The site on this target, cytochrome b-c1 complex subunit 7 from Coccoidea (possibly one domain of it), poses a chemical problem: how can a small protein cover exposed aromatic and aliphatic side chains while accommodating the charged groups beside them?

Target sequence: MKAVGFYYFKPNPVAKPLPPDTTLFGYFRQTMFKWAGYNKYGLYHDDILYWYPDVAEAVRRLPTELHDQRTFRLVRAIQLDLMRSELPREQWVTFEEDITVGRYLTPYLEEVRKEVKEKDQWIAEH

Starting design, a 70-residue minibinder: SEKERLKRRLKRELVRAFFGIEEGMYEPGESEEEGEEREEAIVEALVERYEPALEPFAEILANRILAQNQ

Computed backbone of the complex, before any changes:
Amino acid sequence: MKAVGFYYFKPNPVAKPLPPDTTLFGYFRQTMFKWAGYNKYGLYHDDILYWYPDVAEAVRRLPTELHDQRTFRLVRAIQLDLMRSELPREQWVTFEEDITVGRYLTPYLEEVRKEVKEKDQWIAEH
Amino acid sequence: SEKERLKRRLKRELVRAFFGIEEGMYEPGESEEEGEEREEAIVEALVERYEPALEPFAEILANRILAQNQ
């Protein structure tokens, strides 16, 4: 079952929210997915996030199984990149997979960002 | 023009939303100015890279925003 809409509507805490429109936002995400091309190396969206401190902390919090799976995907992608090759097309990550399983880091990242926001509010109040 | 400035801003916001790029999350040891310059460079590179994919959505969003303000 895909988490359609729930992840499409949830803006990054710092990024300015876009107007809600599930159909338009869905096509935007699908278009970017096609252009980004990380799926051809077997990577998920949450594998390719920029390595900010909040992303690093979220990765540190991952359960061992998810962390090991992430490491496998990254190592495989590096090997494919070095060989200038892609996975066979049958093994490419699909868009449906990317917006569900591929968002495995998002819950942890949201918690880290919530903690940062609470700390910032505490500092500003005191 | 007003519309073109708005579309450029929207493209930056679309890129930030898709790639999860937060404002103010700098590398350890960076000054605020250094972090802003690096962040801007990353965002601008992504906007340039994905311009054909961003343009139609920025156009639609800009038209909607301008219609609401008129």

All structures and binding outcomes here come from computation, and none has been measured. Each variant is made from the template, the best design so far, and compared with it. Mutations always refer to the binder.

## Variant 1

What do L61R and R64E do together in helix 2?

Prediction: Computed binding goes down, and no reliable pose emerges. Leu61 packed on the target's Leu24, and Arg64 formed a salt bridge with its Asp21. Charging a hydrophobic contact or placing like charges together could each be costly.

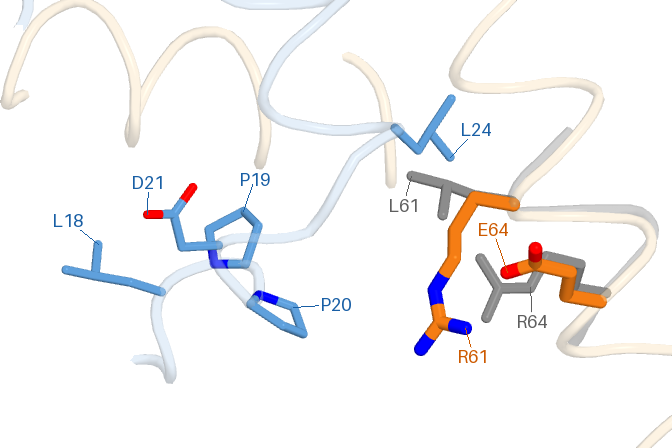
L61R and R64E near the target's Asp21 and Leu24, with old side chains gray, new ones orange and target residues blue. Throughout, dashed lines are the polar contacts of just the one model drawn; some don't hold up in repeat predictions, and the text doesn't count them.

## Variant 2

Can leucine stand in for phenylalanine in helix 1, as F19L?

Prediction: The variant ranks worse, with an uncertain pose. Phe19 lay against the target's Met32 and Ile48, and the smaller leucine may not span both.

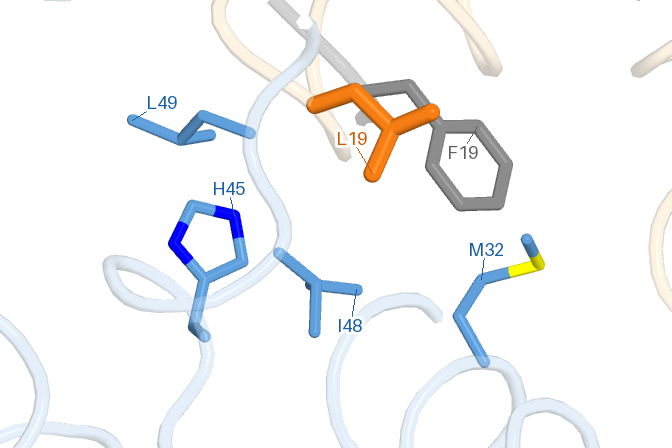
F19L near the target's Met32 and Ile48.

## Variant 3

What happens with R64Y alone?

Prediction: The ranking is about the same, so the template stays. The pose shifts, and Tyr64 finds no steady contact to replace the salt bridge with the target's Asp21. That bridge appears dispensable.

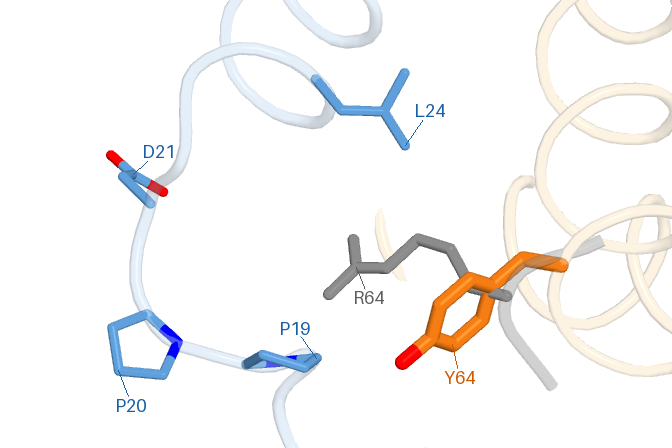
R64Y near the target's Asp21 and Leu24.

## Variant 4

How does the loop mutation E22Y fare?

Prediction: Computed binding is essentially unchanged, and the mutation is not kept. Glu22 rested on the target's Arg113. In a shifted pose, Tyr22 also reaches the target's Asn12 and hydrogen-bonds to its Asp54, but extra contacts need not bring a net gain.

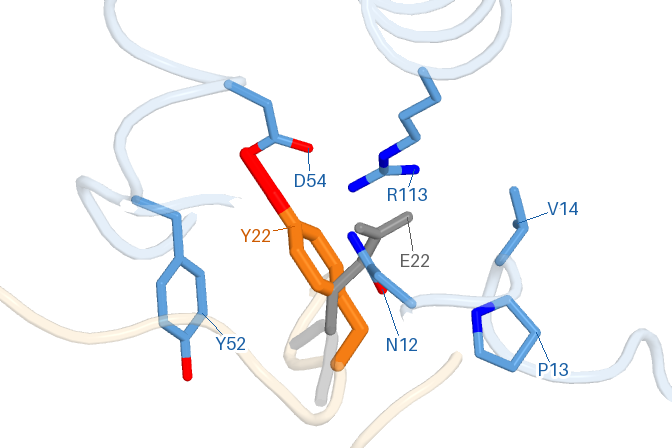
E22Y near the target's Asn12, Asp54 and Arg113.

## Variant 5

What does an aromatic ring do in helix 1, with L14Y?

Prediction: This is a far poorer predicted binder, with no dependable placement. Leu14 packed against the target's Phe28, where tyrosine may be too bulky or too polar.

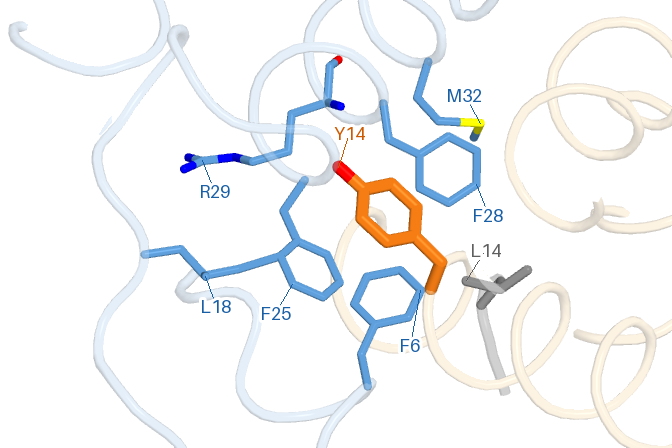
L14Y near the target's Phe25, Phe28 and Met32.

## Variant 6

And a smaller side chain there, L14V?

Prediction: It scores far below the template, again without a clear pose. Valine may fall short of the target's Phe28, and it suits helices less well. Together with the tyrosine result, this suggests a need for leucine's particular shape.

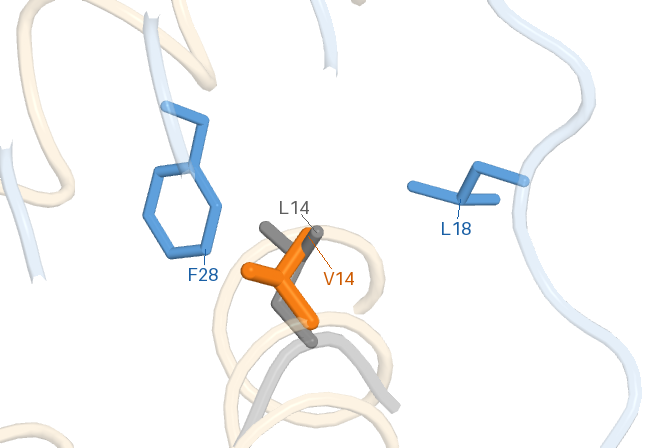
L14V near the target's Leu18 and Phe28.

## Variant 7

What follows from P52R in helix 2?

Prediction: The variant ranks better and becomes the template. The pose shifts, and Arg52 packs on the target's Trp35, as Pro52 did. The unchanged partner leaves the gain unexplained, though arginine can lie favorably across an aromatic ring and restores a backbone NH to the helix.

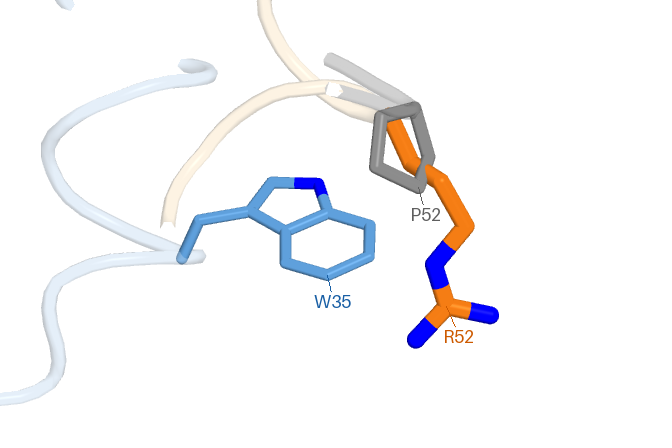
P52R beside the target's Trp35.

## Variant 8

Does removing a loop charge with E27N matter?

Prediction: The predicted effect is neutral, so Glu27 stays. It only grazed the target's Tyr50 and Trp51, and Asn27 merely brushes its Pro53. This position seems peripheral.

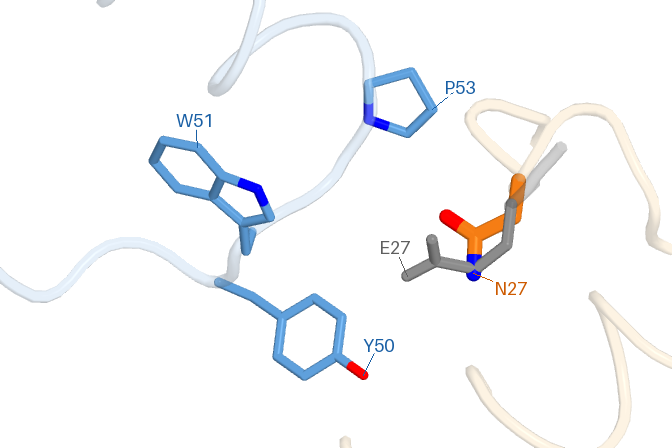
E27N near the target's Tyr50, Trp51 and Pro53.

## Variant 9

How does a flexible chain compare with a ring in helix 1, as F18M?

Prediction: Computed binding drops sharply, and the pose is unresolved. Phe18 packed on the target's Phe28, Met32 and His45, with a backbone hydrogen bond to His45. Methionine is hydrophobic too, but probably cannot replace that broad, rigid face.

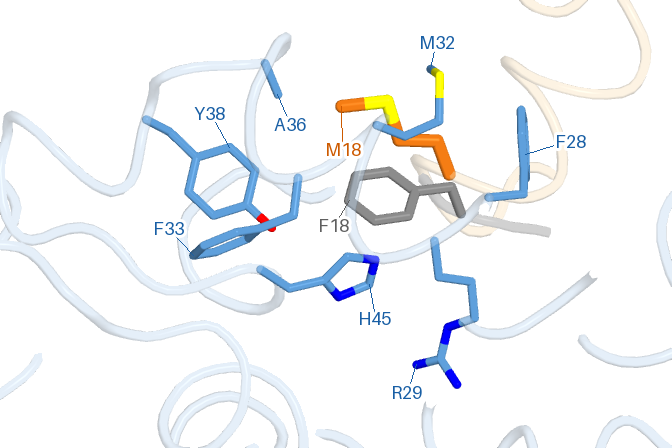
F18M among the target's Phe28, Met32 and His45.

## Variant 10

What does adding a hydroxyl in helix 2 do, with F57Y?

Prediction: The variant scores above the template and replaces it. The pose shifts, yet Tyr57 keeps phenylalanine's packing on the target's Leu24, Tyr27, Phe28 and Thr31. It adds hydrogen bonds to the target's Thr31 and Tyr27 backbone, which plausibly explain the gain.

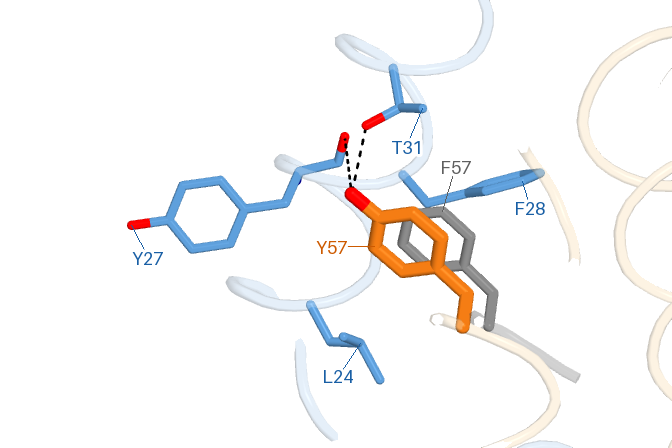
F57Y against the target's Leu24, Tyr27, Phe28 and Thr31.

## Variant 11

What about a small polar residue in helix 1, F18S?

Prediction: It ranks far worse and cannot be placed reliably. In this template, Phe18 touches the target's Arg29 and Tyr38 as well as Phe28, Met32 and His45. Serine presumably leaves that space unfilled, supporting the case for a ring.

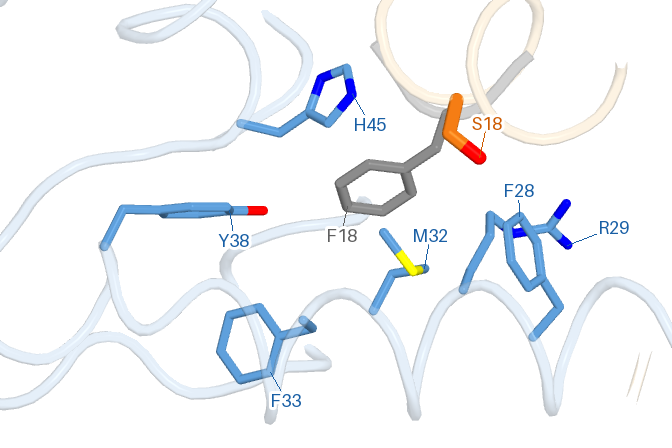
F18S, laid onto the earlier pose, near the target's Phe28, Met32 and His45.

## Variant 12

How do A17V in helix 1 and G20D in the loop fare together?

Prediction: The effect is positive, and both mutations enter the template. Position 17 has no steady target contact before or after. Asp20 keeps glycine's backbone hydrogen bond to the target's Arg113 and adds a salt bridge with it, while the binder's Ile42 gains packing on the target's Tyr52. Charge pairing is a plausible contributor, but neither mutation is tested alone.

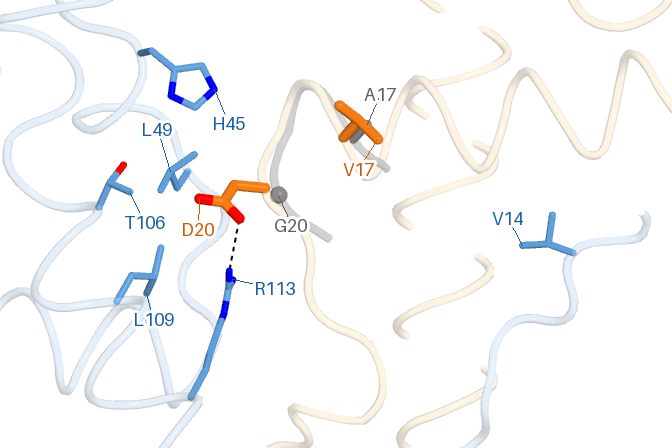
G20D and A17V, with the target's His45, Leu109 and Arg113.

## Variant 13

What does a larger hydrophobic residue do in helix 2, with A53L?

Prediction: The variant scores far below the template. Ala53 sat against the target's Trp35, but Leu53 holds no steady contact in the shifted pose. The binder's Arg52 also loses the target's Trp35, and its Tyr50 loses the target's Ala36. The added bulk may displace the helix.

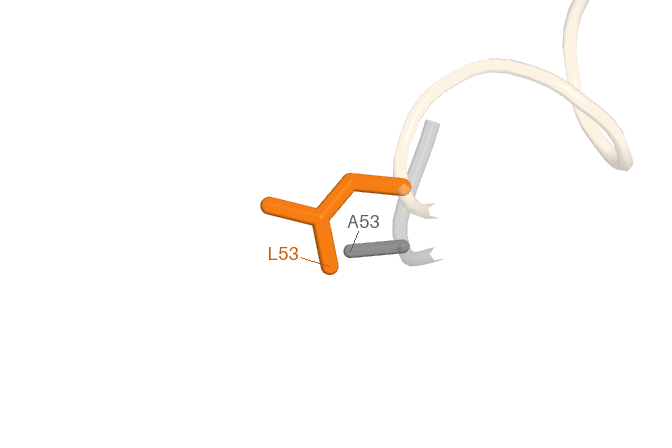
A53L, with the old binder laid onto the new pose and no target residue near enough to draw.

## Variant 14

What comes of pairing E36L with Y57I in helix 2?

Prediction: Computed binding falls steeply. Neither residue at position 36 makes steady target contact. Ile57 still packs on the target's Leu24, Tyr27 and Phe28, but loses Thr31 and both hydrogen bonds. That is the likelier cause, although E36L may contribute.

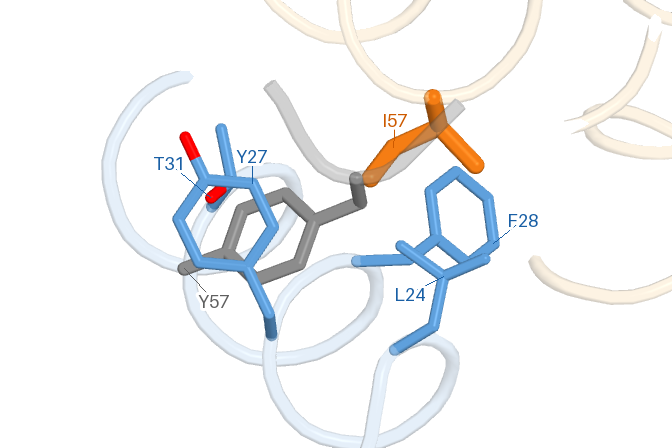
Y57I near the target's Leu24, Tyr27, Phe28 and Thr31.

## Variant 15

How does L14I in helix 1 combine with R38M in helix 2?

Prediction: The pair ranks far worse, with no trustworthy pose. Leu14 packed on the target's Phe28, whereas Arg38 only skimmed its Tyr50 and Tyr52. Isoleucine branches near the backbone like valine, so a poor fit at position 14 is plausible but not isolated.

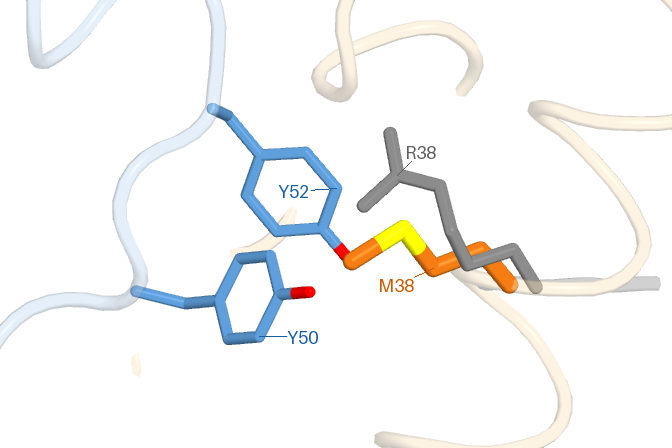
R38M, laid onto the earlier pose, near the target's Tyr50 and Tyr52.

## Variant 16

What happens when D20G accompanies A53F?

Prediction: The effect is strongly negative, and the pose is uncertain. Glycine cannot form Asp20's salt bridge with the target's Arg113, and phenylalanine adds bulk where Ala53 met its Trp35. Earlier templates tolerated Gly20, which casts suspicion on Phe53, though both may matter.

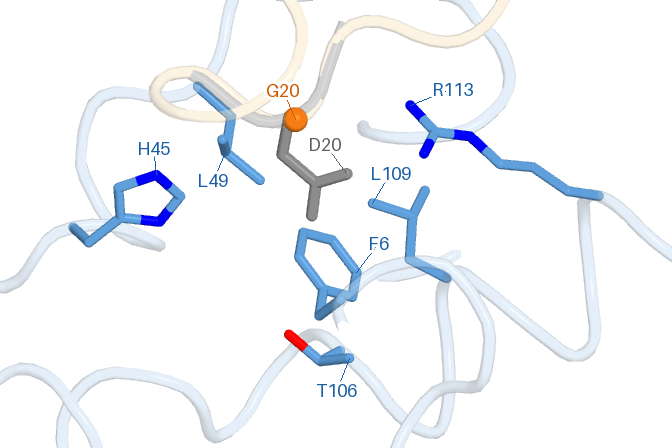
D20G near the target's Leu109 and Arg113.

## Variant 17

What does G24Y do in the loop?

Prediction: It yields a far poorer predicted binder with no settled pose. Gly24 made only glancing contact with the target's Phe9, which hardly explains the loss. The loop may need glycine's backbone freedom or lack room for a ring.

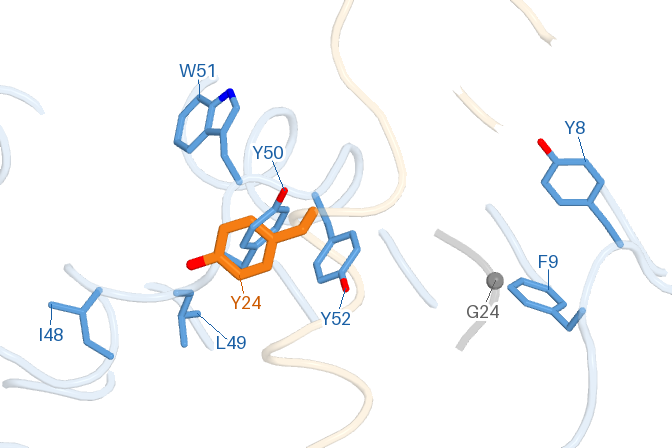
G24Y, laid onto the earlier pose, near the target's Phe9, Tyr50 and Tyr52.

## Variant 18

How does A53L fare alongside E32I, also in helix 2?

Prediction: The variant ranks far worse. Position 32 has no steady target contact either way. This time Leu53 reaches the target's Thr31 and Met32 as well as Trp35, but the pose shifts and the binder's Tyr50 and Arg52 both lose Trp35. As with A53L alone, leucine seems to disrupt its neighbors' packing.

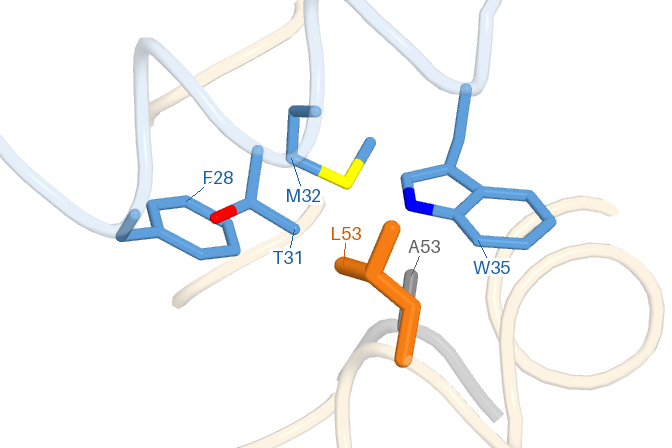
A53L near the target's Thr31, Met32 and Trp35.

## The final design

Variant 12 is the best overall, carrying A17V, G20D, P52R and F57Y. It ranks far better than the starting design and has a confidently predicted interface.

Final sequence: SEKERLKRRLKRELVRVFFDIEEGMYEPGESEEEGEEREEAIVEALVERYERALEPYAEILANRILAQNQ

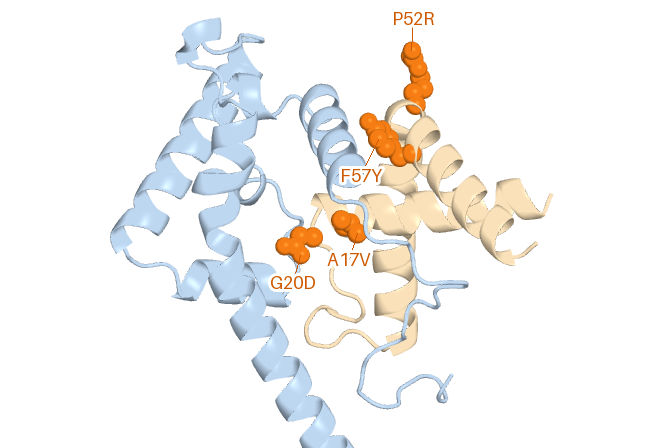
The final complex, with the target pale blue, the binder pale orange and side chains changed from the start as orange spheres.

## What this target wants

The predictions favor closely fitted hydrophobic side chains around the target's Phe28 and Met32. On binder helix 1, that means leucine at 14 and phenylalanine at 18 and 19. On helix 2, they favor tyrosine at 57, whose ring packs while its hydroxyl can hydrogen-bond. The binder's Tyr50, Leu54 and Ile60 also line the modelled interface but are never varied, and Leu61 changes only in a pair.

Beside the target's Trp35, the preferred combination is arginine at binder position 52 and a small alanine at 53. In the binder's loop, the predictions favor keeping Gly24 and, with less certainty, an aspartate at 20 facing the target's Arg113. Binder positions 22, 27 and 64 each tolerate a substitution without gaining from it.

They argue against reshaping Leu14, removing the rings at 18, 19 or probably 57, and adding bulk at 24 or 53. For computed binding to this target, fit appears to count for more than added hydrophobic surface.